Student: The target is a GLPGLI family protein from Flavobacterium: MKKILYTLLLLFAINAFSQNTYIQYTAKIHDETGLYGDQDFLRQTLDNALASTMSFGLIINKEGAKFYNEEYNSPTLMGDEEMIRLSLLLFAQYSGDVYTLDKSVYEQHLQGNKSVYTKAPVLNNWVISKETKVINGRLCQKATTDYVVKNKLGVFNHPVTAWYCTVLNYSYGPIGYGNLPGLITELTVRNVTYNLAKIEESTAKDFDIKFLSTSKIQSQKDFDREIGD

The starting minibinder is: GLSEKELKEIYSSYSSFVLREIYTLKKYAKDKGVIDKDVLKALQKEYDELREEKEDLLDKDGDLDDFVKVLEKIWKLAKKFFDAFKAYYKK

Structure prediction before any mutation:
Amino acid sequence: MKKILYTLLLLFAINAFSQNTYIQYTAKIHDETGLYGDQDFLRQTLDNALASTMSFGLIINKEGAKFYNEEYNSPTLMGDEEMIRLSLLLFAQYSGDVYTLDKSVYEQHLQGNKSVYTKAPVLNNWVISKETKVINGRLCQKATTDYVVKNKLGVFNHPVTAWYCTVLNYSYGPIGYGNLPGLITELTVRNVTYNLAKIEESTAKDFDIKFLSTSKIQSQKDFDREIGD
Amino acid sequence: GLSEKELKEIYSSYSSFVLREIYTLKKYAKDKGVIDKDVLKALQKEYDELREEKEDLLDKDGDLDDFVKVLEKIWKLAKKFFDAFKAYYKK
Repeated sequence: MKKILYTLLLLFAINAFSQNTYIQYTAKIHDETGLYGDQDFLRQTLDNALASTMSFGLIINKEGAKFYNEEYNSPTLMGDEEMIRLSLLLFAQYSGDVYTLDKSVYEQHLQGNKSVYTKAPVLNNWVISKETKVINGRLCQKATTDYVVKNKLGVFNHPVTAWYCTVLNYSYGPIGYGNLPGLITELTVRNVTYNLAKIEESTAKDFDIKFLSTSKIQSQKDFDREIGD
Repeated sequence: GLSEKELKEIYSSYSSFVLREIYTLKKYAKDKGVIDKDVLKALQKEYDELREEKEDLLDKDGDLDDFVKVLEKIWKLAKKFFDAFKAYYKK
């Protein structure tokens, strides 16, 4: 009786782990448009980033998805390695973990010993084209959108290109991009391309959503105002 | 290629990203009670001045080279924070 109970509990735990999906993306920085020119500072900073490939994880569970950097879980605050790390994060525009939960995207920002999260709705303005290509043996379809920057210089529409694969039935992707009828397997934002490297459709990796009840959550506008941006 | 205004926007966006990282470092130093208080005060003043300089360049549509120079100063400020942490923990 007790042995059967432990066996059933173990099988239940194994099944719970097998319900989660782990996806690994690699991000590469490109200088395809001469964005950085011959500026000595920017060229040197870019060369550090170009020599590296960043690894990111995407965990999908029953709550949604968590996107995170795999290489720097607990950054040191000391040494020259922090400036190299900052170079990589700058070009990736990665501030912290990104959660997609129930039609909202939450981005983590550290503030001392605490985290603050910005909340925005998932993207709903993709333009899906008929263009297709094969990525890692899967037929994928192209979608485009823009991210818009409005400042005193004007309005700037920066293109975003995604390739998503309908046979991978997950409406997620890198850095909070998603809400397409398939998993994003390639995403280009500015000069950064995220590529699907690995899928594990049964993983013990997981995440919780305790931050929804324990952390400050605010709009991007309120966050920018608070930090004086 | 990208236009001069597009480059200015991108470099200003980079400056904003690094300033957010510096803000985080400042809050961490204050919360943990690390880094000498006078050093932290000086670094905070520099942060405020560079934030203003970055915004002034946007307001006046300044020269592209100045956007790069401000970004470099902000980058060096981030390094000053990391060096200050290093100096504190070496004691």

Tutor: All structures and binding outcomes here are computed predictions for the interface, not measurements.

Student: In what direction, if any, would K86→Q move binding?

Tutor: Predicted binding stays about level. In the binder's third helix, glutamine rests against target M78, which lysine only grazes, but the closer contact brings no clear benefit. The starting design remains the current lead.

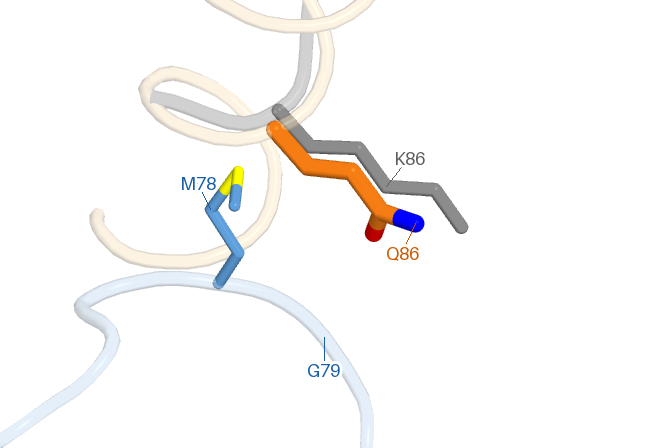
K86→Q near target M78 and G79, with the old side chain gray, the new one orange and target residues blue. Dashes in these pictures mark polar contacts in a single prediction; the text counts only contacts that most of the models share.

Student: Does L2→Y improve complementarity at the interface?

Tutor: Yes, predicted binding improves. In the binder's opening loop, leucine only brushes target T33 and L35, whereas tyrosine lies against L35 and R190, probably thanks to its longer reach. Target R190 also trades a salt bridge with binder E9 for contact with binder I10 and a hydrogen bond to binder Y14. This becomes the current lead.

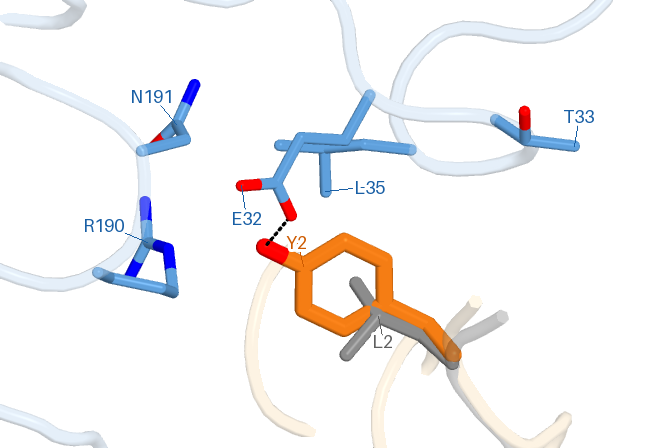
L2→Y with target E32, T33, L35 and R190.

Student: If we make Y11→F, do we lose affinity?

Tutor: No, predicted affinity is kept. Removing this first-helix hydroxyl removes a hydrogen bond to the backbone of target L35, while the ring still meets target L42. That bond seems dispensable, but the change is not adopted.

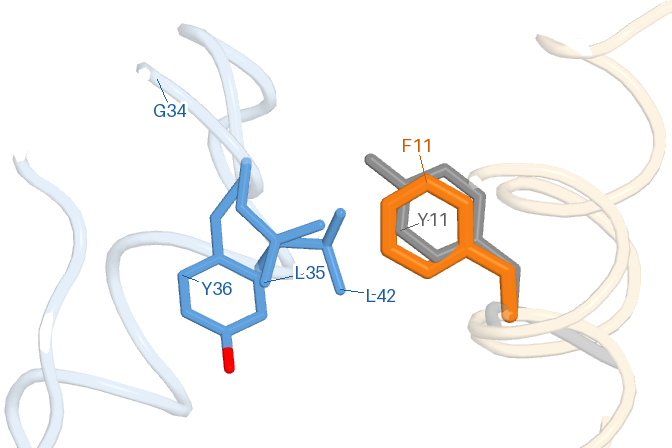
Y11→F with target L35 and L42.

Student: True or false: D31→E would cost some binding.

Tutor: False; modelled binding is retained. The first-helix aspartate has no stable partner, and the longer glutamate reaches target K114. Salt bridges exposed to water often add little, which may apply here. D31 stays.

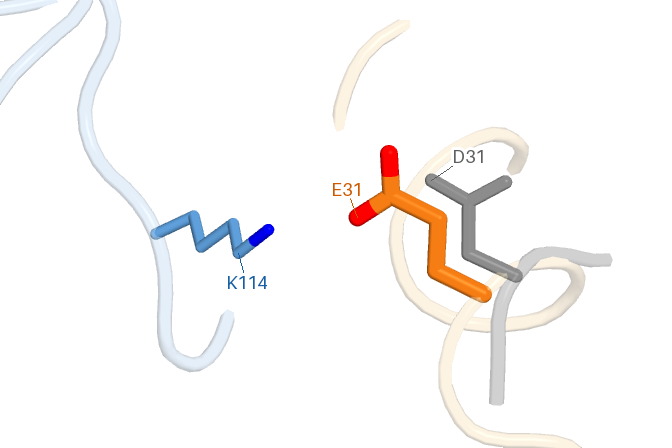
D31→E with target K114.

Student: Is the I10→E variant worse at binding than the current lead?

Tutor: Yes, it is predicted to be far worse. This first-helix isoleucine nestles among target L35, H158 and R190. Glutamate forms a salt bridge with R190 but loses H158, and binder Y14 loses contact with target F91. The likely problem is that stripping water from a carboxylate costs more than the bridge repays. I10 stays.

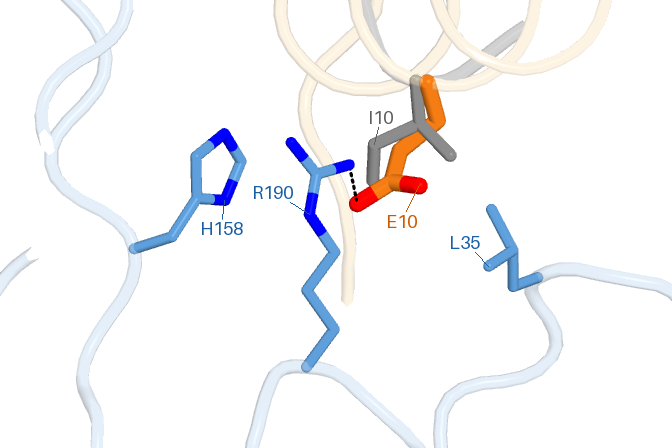
I10→E with target L35, H158 and R190.

Student: True or false: T24→D/K27→L/K32→N would outperform the current lead.

Tutor: True, it is predicted to bind better. All three lie in the first helix. D24 still touches target L110 and Q111, but its hydrogen bond goes to the backbone of G112, where threonine's goes to that of L110. L27 leans on target Q111 as lysine does, and N32 hydrogen-bonds to target N113, where lysine has no lasting contact. Short polar side chains may suit this target loop, though no single change can be credited. The set is carried forward.

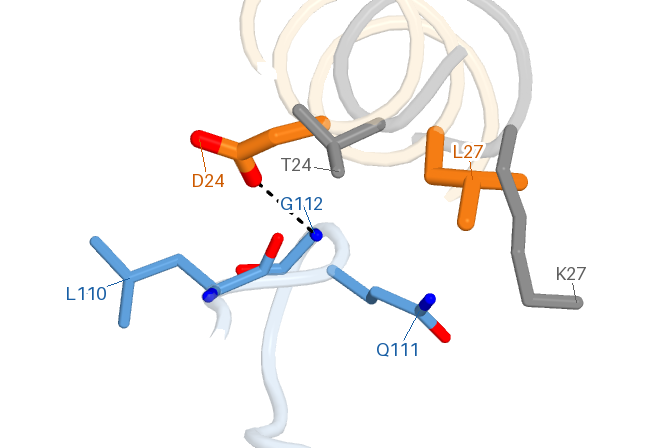
T24→D/K27→L with target L110, Q111 and G112.

Student: Which way, if any, would K5→R/F67→I/E72→D move binding?

Tutor: Neither way, by prediction. In the first helix, arginine keeps target F156 and swaps packing against L153 for a hydrogen bond to its backbone. In the third, I67 gives up a faint contact with target L153, and D72 meets target F41 as glutamate does. The current lead stands.

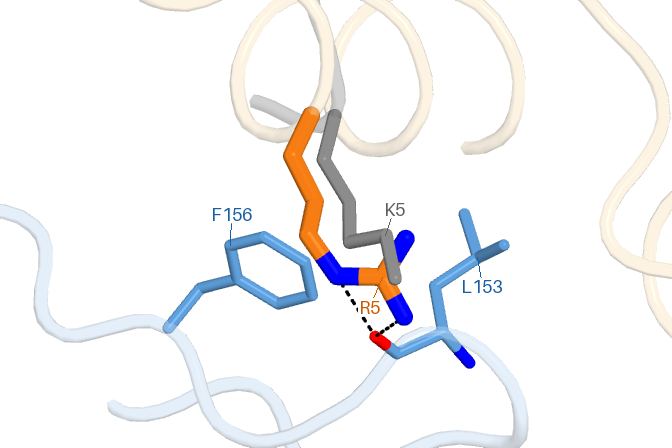
K5→R with target L153 and F156.

Student: Does K5→Q improve the fit?

Tutor: No, computed binding is essentially unchanged. Glutamine lets go of target L153 but holds F156, suggesting that this position needs no positive charge. K5 stays.

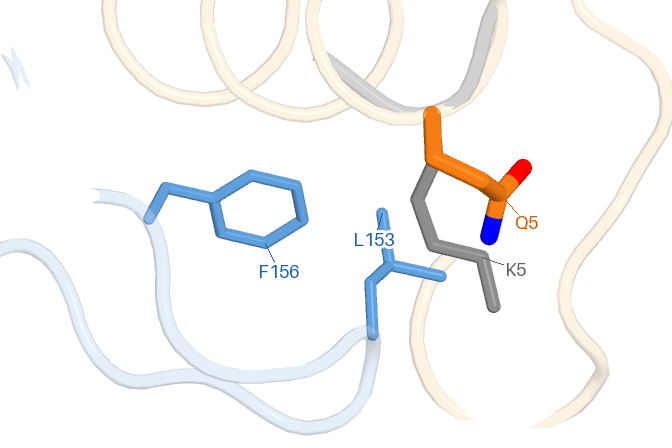
K5→Q with target L153 and F156.

Student: Do we lose affinity with F67→M?

Tutor: No, affinity is expected to hold. Phenylalanine only skims target L153, and methionine makes no persistent contact, so little seems at stake, although binder K8 also parts from L153. F67 stays.

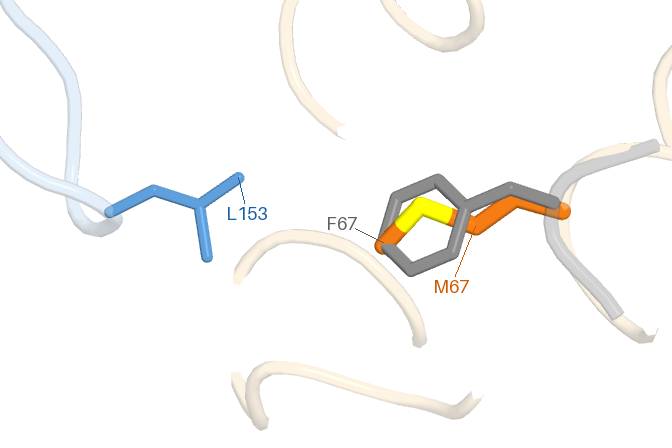
F67→M with target L153.

Student: True or false: L7→K/D61→N/L71→F would sacrifice some binding.

Tutor: False; it gains predicted binding. In the first helix, K7 preserves leucine's contact with target L35 and adds a hydrogen bond to the backbone of G34. N61, in a loop, keeps aspartate's contact with target L153. In the third helix, F71 covers target L42 as well as F41, which leucine already reaches. Broader hydrophobic contact and the new bond may both help, but this step cannot separate them. All three changes join the current lead.

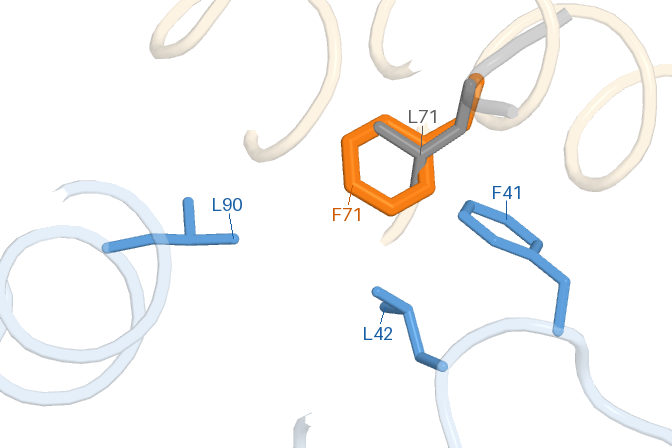
L71→F with target F41, L42 and L90.

Student: Is I10→E/N61→F/F82→R worse than the current lead?

Tutor: Yes, modelled binding is worse. E10 again pairs with target R190 and loses H158. F61 only grazes target L153, where asparagine sits snugly. In the third helix, R82 keeps target E82 but loses phenylalanine's contact with M83. Given its effect alone, I10→E is the likely culprit, though the others may contribute. None is kept.

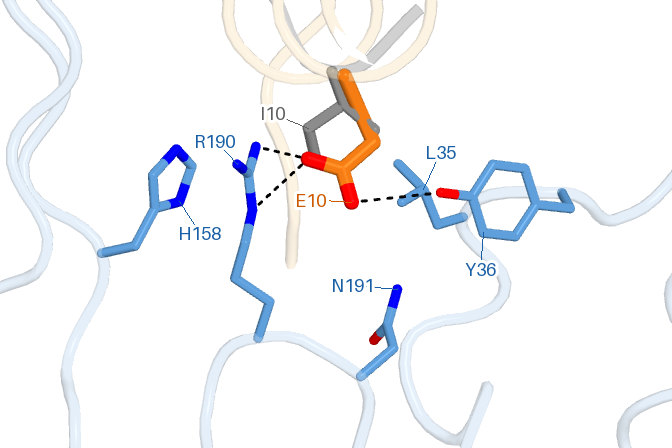
I10→E with target L35, Y36, H158 and R190.

Student: True or false: S13→L/S16→N/L58→M would bind better than the current lead.

Tutor: False, the two are predicted to roughly tie. In the first helix, L13 settles against target V149, which serine hardly reaches, while N16 touches target D229 without serine's hydrogen bond. In the second, M58 extends the contact with target L153 to N151 and K152. Binder R51 replaces K54 in bridging to target D229. Gains and losses may cancel, and the current lead stands.

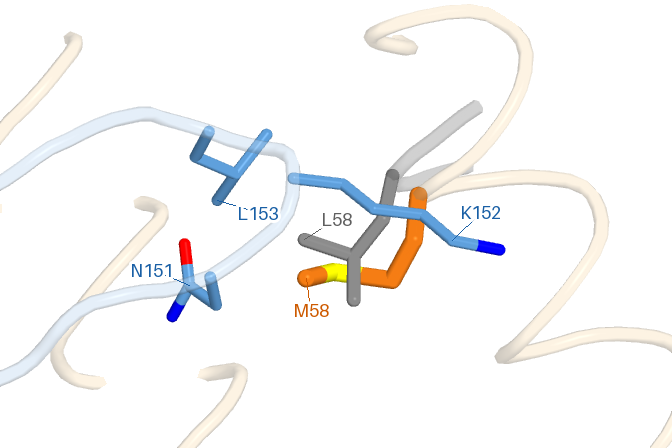
L58→M with target N151, K152 and L153.

Student: In what direction, if any, would Y28→S shift binding?

Tutor: It stays put in the prediction. The first-helix tyrosine lies against target G112, which the small serine scarcely reaches, so the ring seems to add little there. Y28 is retained.

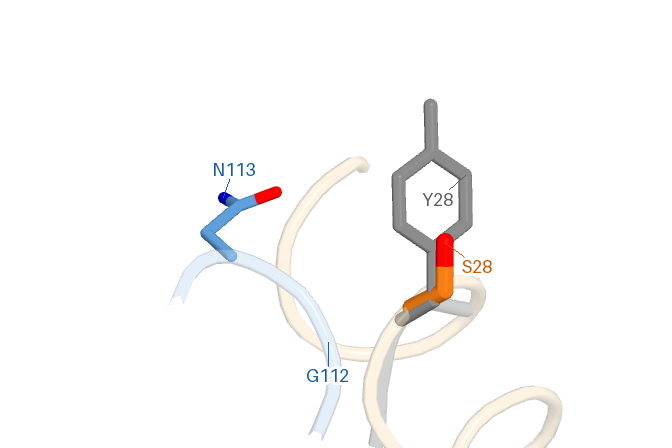
Y28→S with target G112 and N113.

Student: Does E6→D/E9→I/E72→T improve complementarity?

Tutor: No, predicted binding is about the same. Binder positions 6 and 72 keep target F156 and F41, respectively. In the first helix, I9 keeps target V149, loses F156 and the hydrogen bond to H158, and picks up N151 and L153 through V155, with its backbone hydrogen-bonding to N151. It looks like an even trade, and the changes are dropped.

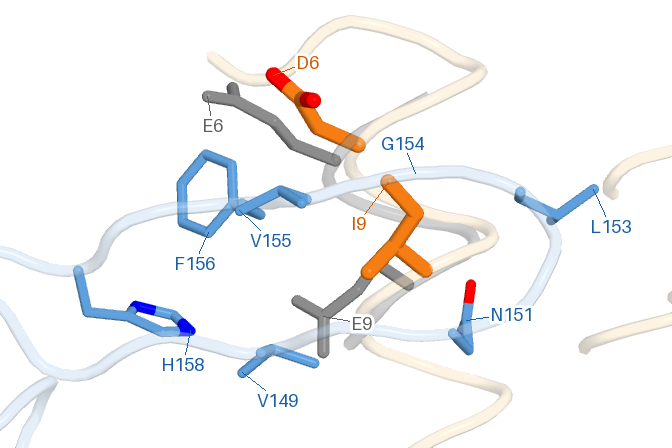
E6→D/E9→I with target V149, N151, F156 and H158.

Student: If we make K5→Q/S16→N/E55→N, does affinity fall?

Tutor: No, computed affinity holds. Q5 keeps target F156 but loses L153, and N16 loses serine's hydrogen bond to target D229. In the second helix, N55 removes a negative charge near D229 and hydrogen-bonds to the backbone of target G228, perhaps offsetting those losses. The current lead stands.

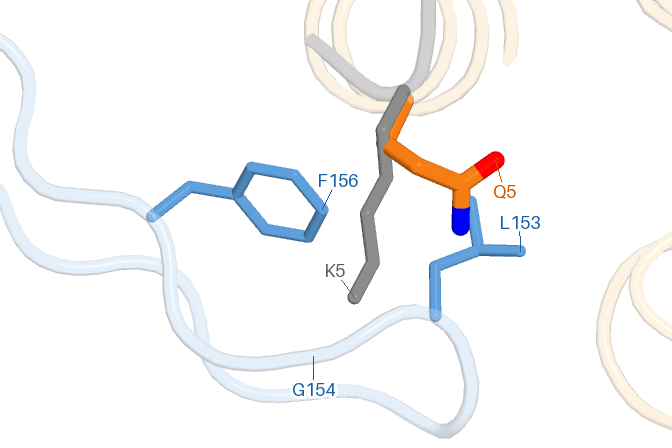
K5→Q with target L153, G154 and F156.

Student: Which design is best overall?

Tutor: The one carrying L2→Y/L7→K/T24→D/K27→L/K32→N/D61→N/L71→F. It is predicted to bind far better than the start, with a confidently modelled interface.

Its sequence is: GYSEKEKKEIYSSYSSFVLREIYDLKLYAKDNGVIDKDVLKALQKEYDELREEKEDLLDKNGDLDDFVKVFEKIWKLAKKFFDAFKAYYKK

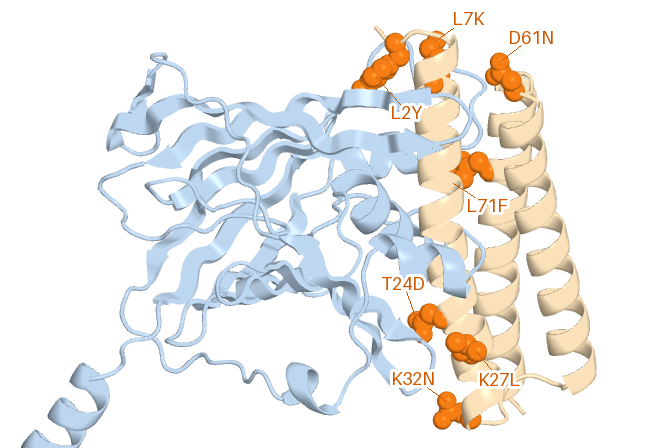
The final complex, with the target pale blue, the binder pale orange and side chains that differ from the start as orange spheres.

Student: What does this target want from a binder?

Tutor: The predictions favor hydrophobic and aromatic side chains around target L35 and R190, with the clearest evidence for binder Y2 and I10. As groups, they favor binder D24, L27 and N32 along target L110 to N113, and binder K7, N61 and F71, with the F71 ring on target F41 and L42. Both groups combine packing with new hydrogen bonds.

Binder aromatics Y14, F17 and W75 cover a hydrophobic surface including target Y36, F41, L86 and L90, while binder R20 and K54 pair with target D229, though no step tests these positions. Binder positions 5, 28 and 67 tolerate the substitutions tried, and an added salt bridge or contact need not help. The main thing to avoid is glutamate at binder position 10, even with the target's arginine beside it.